# Fitting a Nanobody to a Bacterial Pyruvate Kinase C-Terminal Domain

The target is a bacterial protein annotated as containing a pyruvate kinase C-terminal domain, and the sequence shown may be one domain of it. Pyruvate kinase itself catalyzes the last step of glycolysis. The binder is a nanobody, a single antibody domain that contacts its target mainly through three loops, CDR1 to CDR3.

Everything here, structures and outcomes alike, was computed rather than measured: the outcomes are predictions of binding, read from a model's own scoring of the interface.

Target sequence: MNRLIMAAESNGGPVIELRRGRSVTAQEAVSRAAVLLARDLGARAIAAHTTRGLTARFIAAGREPIPLLAFTPHSEIRSQLSLTWGCETFVVAETSDTDEMVRQVDHAMIAAGRGKIGDLVVIVAGMPAGRAGNSNTLRVHRLGEPVGQ

Starting nanobody: QVQLVESGGGLVQAGGSLRLSCAASGRTSSLVAMGWFRQAPGKEREFVAAIEWDGGSTYYADSVKGRFTISRDNAKNTVYLQMNSLKPEDTAVYYCAALIFKLDGISGAGFYAYWGQGTQVTVSS

Predicted starting complex, target first:
């Protein structure tokens, strides 16, 4: 197996291959990174801002003890996410603006008593098919801090 | 970041009708619902009616079903409460409220982010 050796050599730039030869989607990778980040930072929760619940499914499958909160514009999937994955699901207005996604999480968590001003939350914005922008984004937010404006 | 202004309150005889209006301004694209609560003296604020911003689903307290109708005009960001067959027990300050997220339904006052100043409705016998 010489691929690991090549990865070690070329970076100024080694080329890093996916471990064990598995395909890893960006959404899966970002979800795993969110769990690690939330644990390392002592975050109050992971907030998955998702249209169809796919990002929340990847995070929930990791069995992380940190609370998982799902945020979706679609009330019809709320029951499925709550029952299937054990996460609390917030219905919020649809938006493609990531700053607005963070504001939605900030306000909802504080108003629902799921966090306090000063707490950290790791926000994963799962990109639904058909929306512009990157497939997934990851953001650390301190509750109560102004967002982008 | 959302301002709510009620109007249309007043004095009416039992059996009469009133129409309340609530105009929303500011960041109204953040709303998922708007609704009405009321508070009689010495009582807790209670849910009256709400309407979802998308889809227009409506919700009513049992005490007002069949008598009150909530509706909205999205072009004006305005919600209306048509109150028919009013009774003296409907006397209260009526508050417009706006919801930016939904978690456990629509009737819990503690989840509403924005509130109007209230308008008095008095139903005389």
């Amino acid at each position: 197996m010489n691929r690991l050796i090549m990865a070690a050599e070329s970076n100024g730039g080694p080329v890093i291959e996916l471990r064990r030869g598995r395909s890893v989607t960006a959404q899966e990778a970002v979800s795993r990174a969110a769990v690690l980040l939330a644990r390392d930072l002592g975050a109050r929760a992971i907030a998955a801002h998702t249209t169809r619940g796919l990002t929340a499914r990847f995070i929930a499958a990791g069995r992380e003890p940190i609370p998982l909160l799902a945020f979706t514009p679609h009330s019809e999937i709320r029951s499925q996410l709550s029952l299937t994955w054990g996460c609390e699901t917030f219905v919020v207005a649809e938006t493609s603006d990531t700053d607005e996604m963070v504001r939605q999480v900030d306000h909802a968590m504080i108003a629902a008593g799921r966090g306090k001003i000063g707490d950290l939350v790791v926000i994963v914005a799962g990109m639904p098919a058909g929306r512009a922008g990157n497939s997934n984004t990851l953001r650390v937010h301190r509750l109560g801090e102004p967002v982008g404006q | 970041q959302v301002q709510l202004v009620e109007s249309g309150g007043g004095l009416v005889q039992a059996g009469g009708s009133l129409r309340l209006s609530c105009a929303a301004s500011g960041r109204t694209s953040s709303l998922v619902a708007m609704g009405w609560f009321r508070q009689a003296p010495g009582k807790e604020r209670e849910f009256v009616a709400a309407i979802e911003w998308d889809g227009g689903s409506t919700y009513y307290a049992d005490s007002v079903k069949g008598r009150f109708t909530i509706s909205r005009d999205n072009a004006k960001n305005t919600v209306y409460l048509q109150m028919n067959s009013l009774k003296p027990e409907d006397t209260a300050v009526y508050y417009c409220a706006a919801l930016i997220f939904k978690l456990d339904g629509i009737s819990g006052a503690g989840f509403y982010a924005y509130w109007g100043q209230g308008t008095q409705v008095t139903v005389s016998s």

Residues are numbered sequentially along each chain, not by an antibody scheme.

## The site and the starting interface

The site on the target joins a strand to a helix. The strand runs from Glu88 to Val92 and offers Phe90, Val91 and Val92 as greasy surface. The helix contributes His107, Ala108, Ala111 and Ala112, whose small side chains leave room for a partner's bulk. Charge sits around this patch: Arg78, Arg103 and Arg114 are basic, Glu88 and Glu100 acidic.

In the starting design, CDR3 did most of the work. The binder's Phe101 lay against the target's Phe90, His107, Ala108, Ala111 and Ala112, while Leu103 also met Phe90. Lys102 paired backbone to backbone with Val91. From CDR1, Val32 touched Val92 and Ala93. This design was the first reference; each variant was compared with the best design so far.

## CDR1 meets the center of CDR3

The first variant carried two substitutions, isoleucine in place of Val32 and arginine in place of Phe101. Val32 covered Val92 and Ala93, and Phe101 filled the patch between strand and helix. The variant was a far poorer predicted binder, and the reference stayed. The model gave no trustworthy placement for either new residue. A charged side chain probably suits that apolar patch badly, though the pair was never separated here.

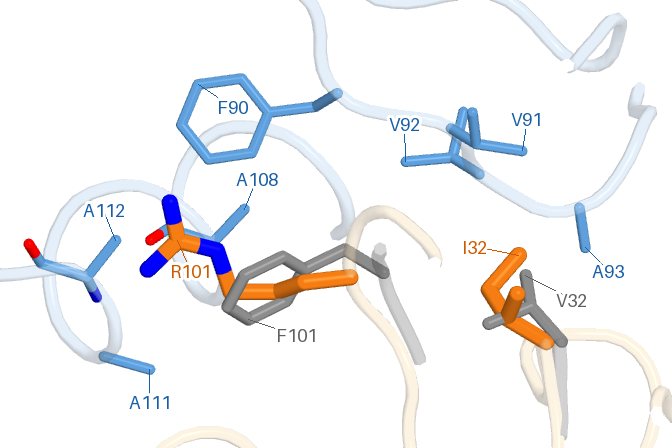
Isoleucine in place of Val32 and arginine in place of Phe101, laid onto the earlier pose near target Phe90, Val92 and Ala111, with the old side chains gray, the new ones orange and the target's residues blue. Only one of the repeated predictions is pictured each time, with dashes for its possible hydrogen bonds; the text goes by what most predictions agree on, which may be fewer bonds.

Next came arginine in place of Asp104, together with glycine in place of Ala113. Asp104 formed a salt bridge with the target's Arg78, and Ala113 rested on His107. Computed binding was essentially unchanged, so the reference was kept. Arg104 now paired with Glu88 but sat near the like-charged Arg114, while Gly113 had no steady contact. Gaining one charge pair while losing another may explain the balance.

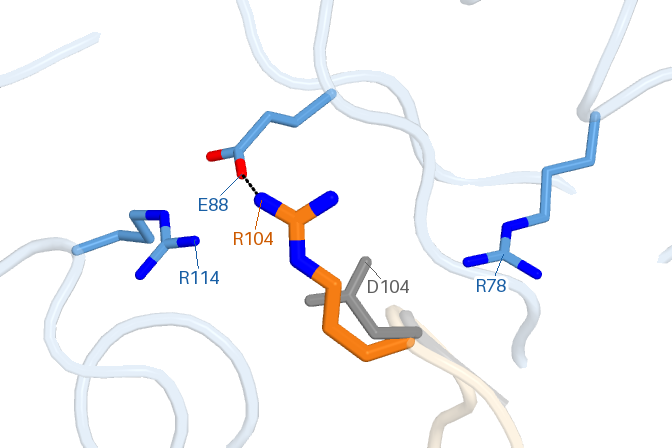
Arginine in place of Asp104, with target Arg78, Glu88 and Arg114.

## The far end of CDR3

Tyrosine in place of Phe111 was a small change, adding a hydroxyl to an aromatic ring that touched the target's Ala112. It brought a predicted gain, and this variant became the reference. Tyr111 now reached Ala111 as well as Ala112, and the side chain of the binder's Arg27 gained a hydrogen bond to the backbone of Gln149. The broader contact with the helix is a plausible reason.

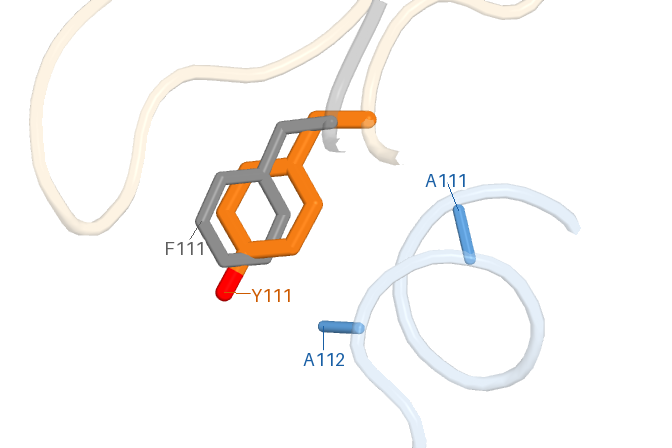
Tyrosine in place of Phe111, beside target Ala111 and Ala112.

The following variant put threonine in place of Gly105, a CDR3 residue with no steady contact to the target. By the score it was superior, and it became the new reference. Yet Thr105 touched nothing on the target either, and the Arg27 bond to Gln149 disappeared. The contacts do not explain the gain; an effect on the loop itself is possible, but unproven.

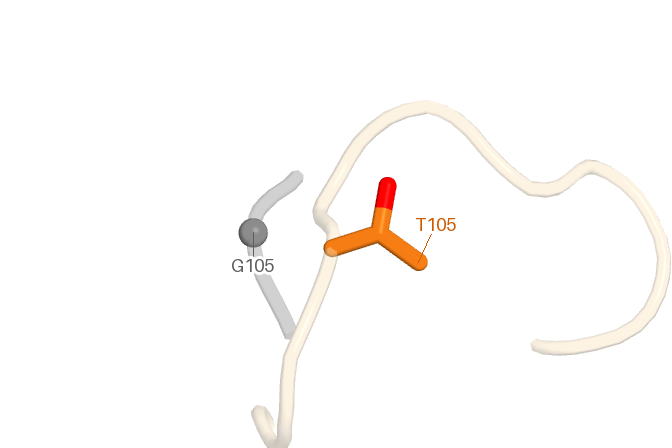
Threonine in place of Gly105, with no target residue close enough to be drawn.

Attention returned to position 113, this time with glutamine in place of Ala113, the small residue resting on His107. Computed binding went down, and the reference stood. Gln113 made only a marginal contact with Ala111, and neighbors suffered too: Phe101 lost His107, while Tyr111 lost both its backbone hydrogen bond to His107 and its contact with Ala111. The longer, polar side chain was probably too large for this spot.

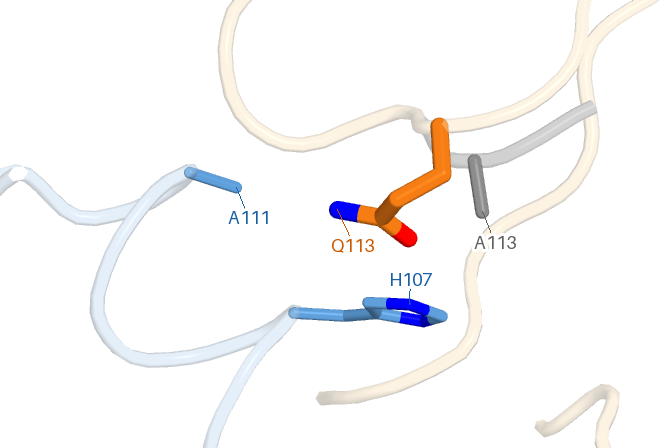
Glutamine in place of Ala113, near target His107 and Ala111.

Another paired variant had tyrosine in place of Ile100 and valine in place of Gly110. Ile100 leaned on His107; Gly110 came just within reach of Ala111. The result was a large predicted loss, with no dependable placement for either residue, and the pair was dropped. Added bulk on both sides may have crowded the helix, but this variant cannot say which substitution did the harm.

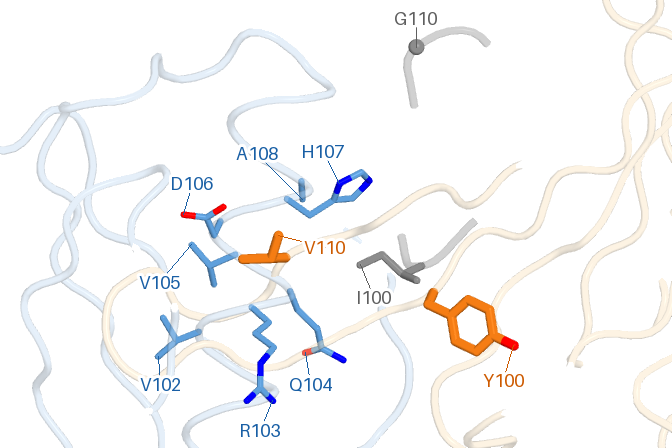
Tyrosine in place of Ile100 and valine in place of Gly110, laid onto the earlier pose by target Arg103, Gln104 and His107.

## The strand side of CDR3

Isoleucine in place of Leu103 kept the size and greasiness of the side chain and altered its branching. Leu103 lay on the target's Phe90, and its backbone hydrogen-bonded to Arg78. This variant was far inferior by the score and was not carried forward. Ile103 retained both contacts, but the whole pose shifted, and Tyr111 lost its backbone bond to His107 and its contact with Ala111. The different branching may fit the loop less well.

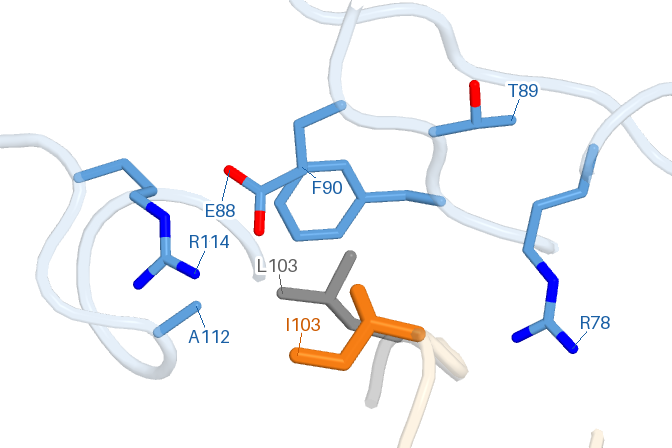
Isoleucine in place of Leu103, with target Arg78, Phe90 and Ala112.

Tyrosine in place of Lys102 traded a long, charged side chain for an aromatic one, at a residue whose backbone paired with that of Val91. The variant was a poorer predicted binder, and the reference remained. On paper it gained much: Tyr102 kept the backbone pairing and covered Arg78 and Val91, Val32 reached Val91, and Leu103 reached Glu88 and Thr89. But Phe101 lost Ala112, and Tyr111 lost its backbone bond to His107. Weaker hold on the helix may have outweighed the new strand contacts.

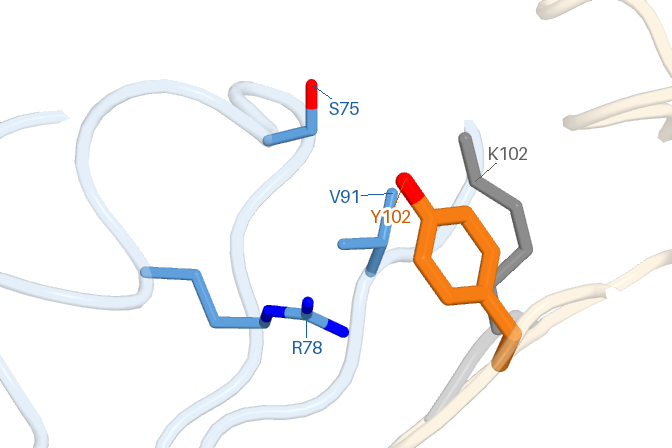
Tyrosine in place of Lys102, near target Ser75, Arg78 and Val91.

## The helix side of CDR3

Tryptophan in place of Gly110 tested the largest side chain where there had been none, beside Ala111. Computed binding went down sharply, so the glycine stayed. The model offered no reliable position for Trp110. A bulky ring probably does not fit between this part of the loop and the helix.

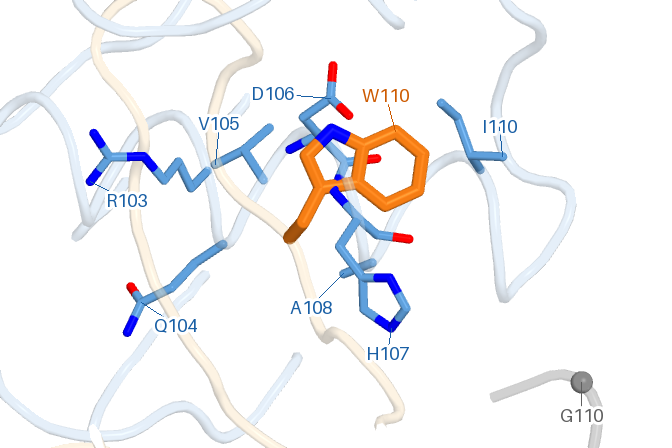
Tryptophan in place of Gly110, laid onto the earlier pose near target Gln104, His107 and Ala108.

Leucine in place of Tyr111 removed the ring but kept an apolar side chain. Tyr111 touched Ala111 and Ala112, and its backbone hydrogen-bonded to His107. There was a predicted loss, and the tyrosine was retained. Leu111 kept the backbone bond and Ala112 but gave up Ala111, even as Asp104 regained a salt bridge with Arg78. The smaller side chain likely covered the helix less well.

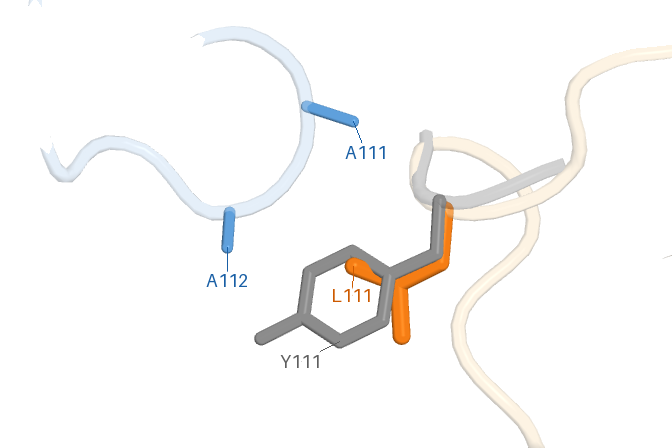
Leucine in place of Tyr111, beside target Ala111 and Ala112.

## Positions 101 and 103 together

One variant moved bulk along the loop, with valine in place of Phe101 and phenylalanine in place of Leu103. Phe101 spanned Phe90 and the helix; Leu103 touched Phe90 and held Arg78 through its backbone. By the score the variant was inferior, leaving the reference as it was. Phe103 reached Ala108, Ala111 and Ala112 but lost the backbone bond to Arg78, and Tyr111 lost Ala112. Val101 may have been too small to fill the patch, though the two substitutions were not separated.

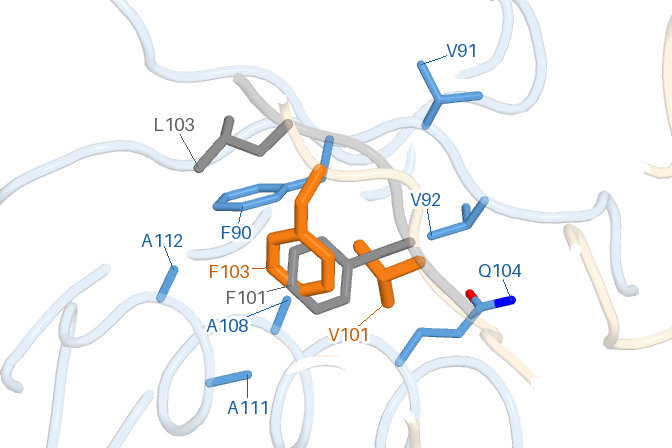
Valine in place of Phe101 and phenylalanine in place of Leu103, among target Phe90, Ala108 and Ala112.

Phenylalanine in place of Leu103 then returned with Phe101 intact, alongside arginine in place of Gly108, a residue without steady contact. This was a better predicted binder and became the reference. Phe103 kept the backbone bond to Arg78 and covered Glu88, Phe90, Ala112 and Arg114, while Phe101 gave up Ala112. Arg108 still touched nothing steadily. The larger ring's wider coverage is a likely contributor, but the share due to Arg108 is unknown.

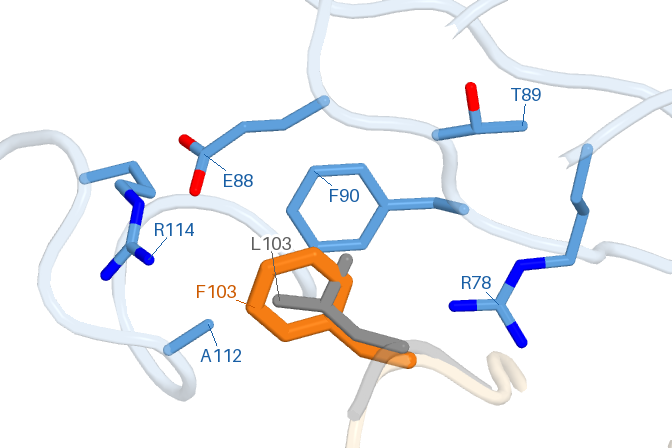
Phenylalanine in place of Leu103, with target Arg78, Glu88, Phe90 and Arg114.

Serine in place of Phe101 replaced the ring with a tiny polar side chain. In the new reference Phe101 lay against Phe90, His107, Ala108 and Ala111. The predicted loss was large, and the phenylalanine stayed. Ser101 made just glancing contacts with the strand and helix, presumably because it was too small to fill the space.

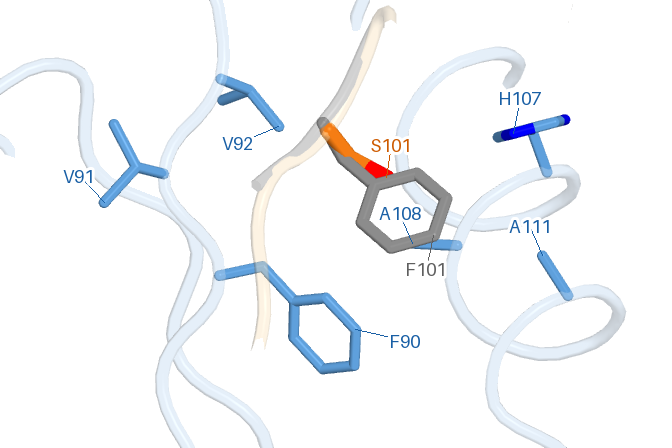
Serine in place of Phe101, near target Phe90, Val92, His107 and Ala111.

Tyrosine in place of Phe101 kept the ring and added a hydroxyl, against the same four target residues. It too was a far poorer predicted binder and was set aside. Tyr101 touched exactly the residues Phe101 had, so the contacts do not account for the drop. One possibility is that the polar hydroxyl sat poorly in an apolar patch.

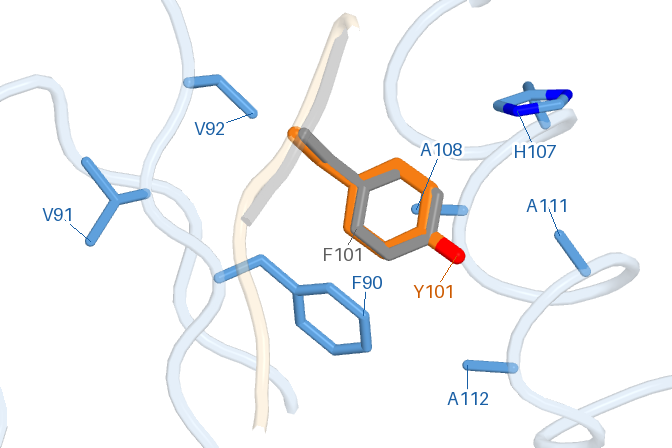
Tyrosine in place of Phe101, among target Phe90, His107, Ala108 and Ala111.

## The helix contact and CDR1 revisited

Glutamine in place of Tyr111 swapped an aromatic residue for a polar, flexible one where the tyrosine covered Ala111 and Ala112 and its backbone bonded to His107. Computed binding went far down, and the reference held. Gln111 had no steady contact, and Ala113 lost His107. Without an aromatic ring, the grip on the alanines was probably too weak.

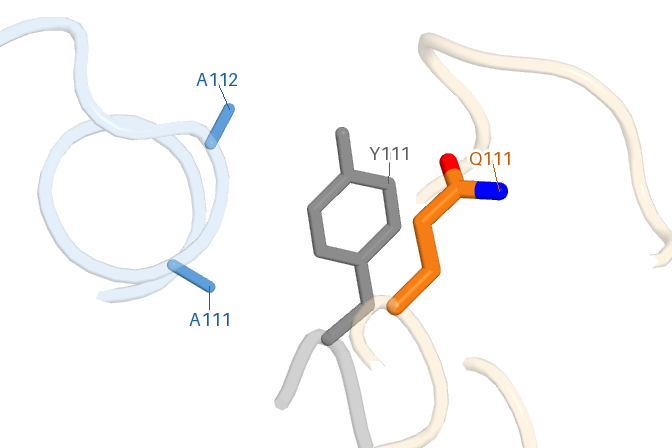
Glutamine in place of Tyr111, beside target Ala111 and Ala112.

In CDR1, tryptophan in place of Arg27 removed a positive charge lying close to the target's Arg103. The predictions barely distinguished the two designs, and the arginine was kept. Trp27 made no steady contact. Relief from the like charge may have been worth little at this edge.

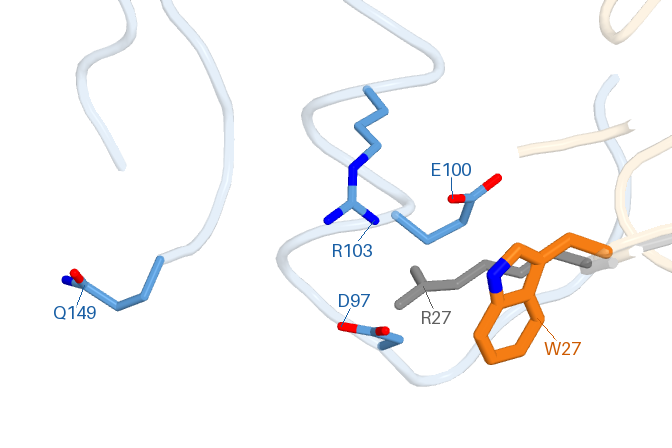
Tryptophan in place of Arg27, near target Asp97, Glu100, Arg103 and Gln149.

Alanine in place of Val32 trimmed the side chain that covered Val92 and Ala93. The variant was far inferior by the score, and the valine remained. No confident placement emerged for Ala32. Lost apolar bulk against the strand is the likely reason.

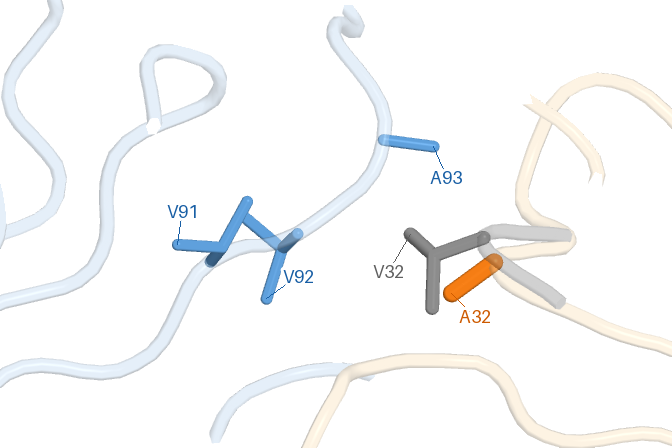
Alanine in place of Val32, near target Val91, Val92 and Ala93.

## The design that emerged

The best design was therefore the variant with Phe103 and Arg108, which also carried Thr105 and Tyr111 from earlier. It was a far better predicted binder than the starting design, and its modelled interface was confident.

Final nanobody: QVQLVESGGGLVQAGGSLRLSCAASGRTSSLVAMGWFRQAPGKEREFVAAIEWDGGSTYYADSVKGRFTISRDNAKNTVYLQMNSLKPEDTAVYYCAALIFKFDTISRAGYYAYWGQGTQVTVSS

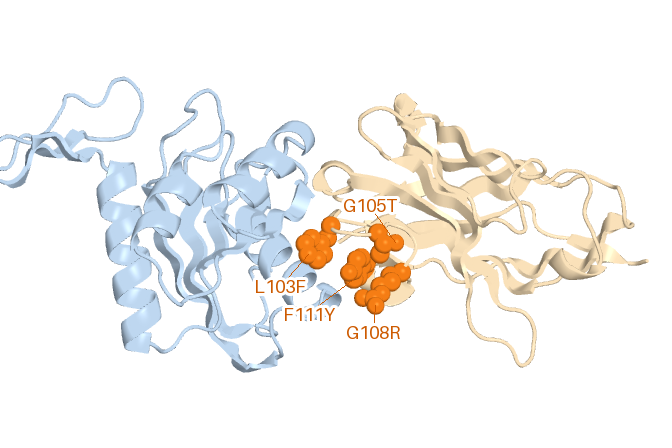
The whole final complex, with the target pale blue, the binder pale orange and the side chains that differ from the start as orange spheres.

## What this target wants from a binder

The predictions favor an aromatic, apolar center. Position 101 needs phenylalanine: serine and tyrosine each cost much alone, and arginine and valine fared badly in pairs. Position 103 seems to favor phenylalanine, provided Phe101 remains, although its gain came with Arg108; isoleucine was strongly disfavored.

Against the helix alanines, position 111 favors tyrosine over phenylalanine, leucine or glutamine. Nearby, small residues are the safer choice: tryptophan at 110 and glutamine at 113 were both predicted to hurt. On the strand, valine at 32 is worth keeping over alanine, and lysine at 102 over tyrosine. The evidence on Ile100 is unclear, since it changed only alongside Gly110.

Position 27 appears tolerant, and the charge at 104 may be too, though it was tested only with a change at 113. Thr105 helped without touching the target, a reminder that contacts do not explain every predicted gain. Above all, the predictions advise against putting charge or polarity into the central patch, or bulk where the loop runs close to the helix.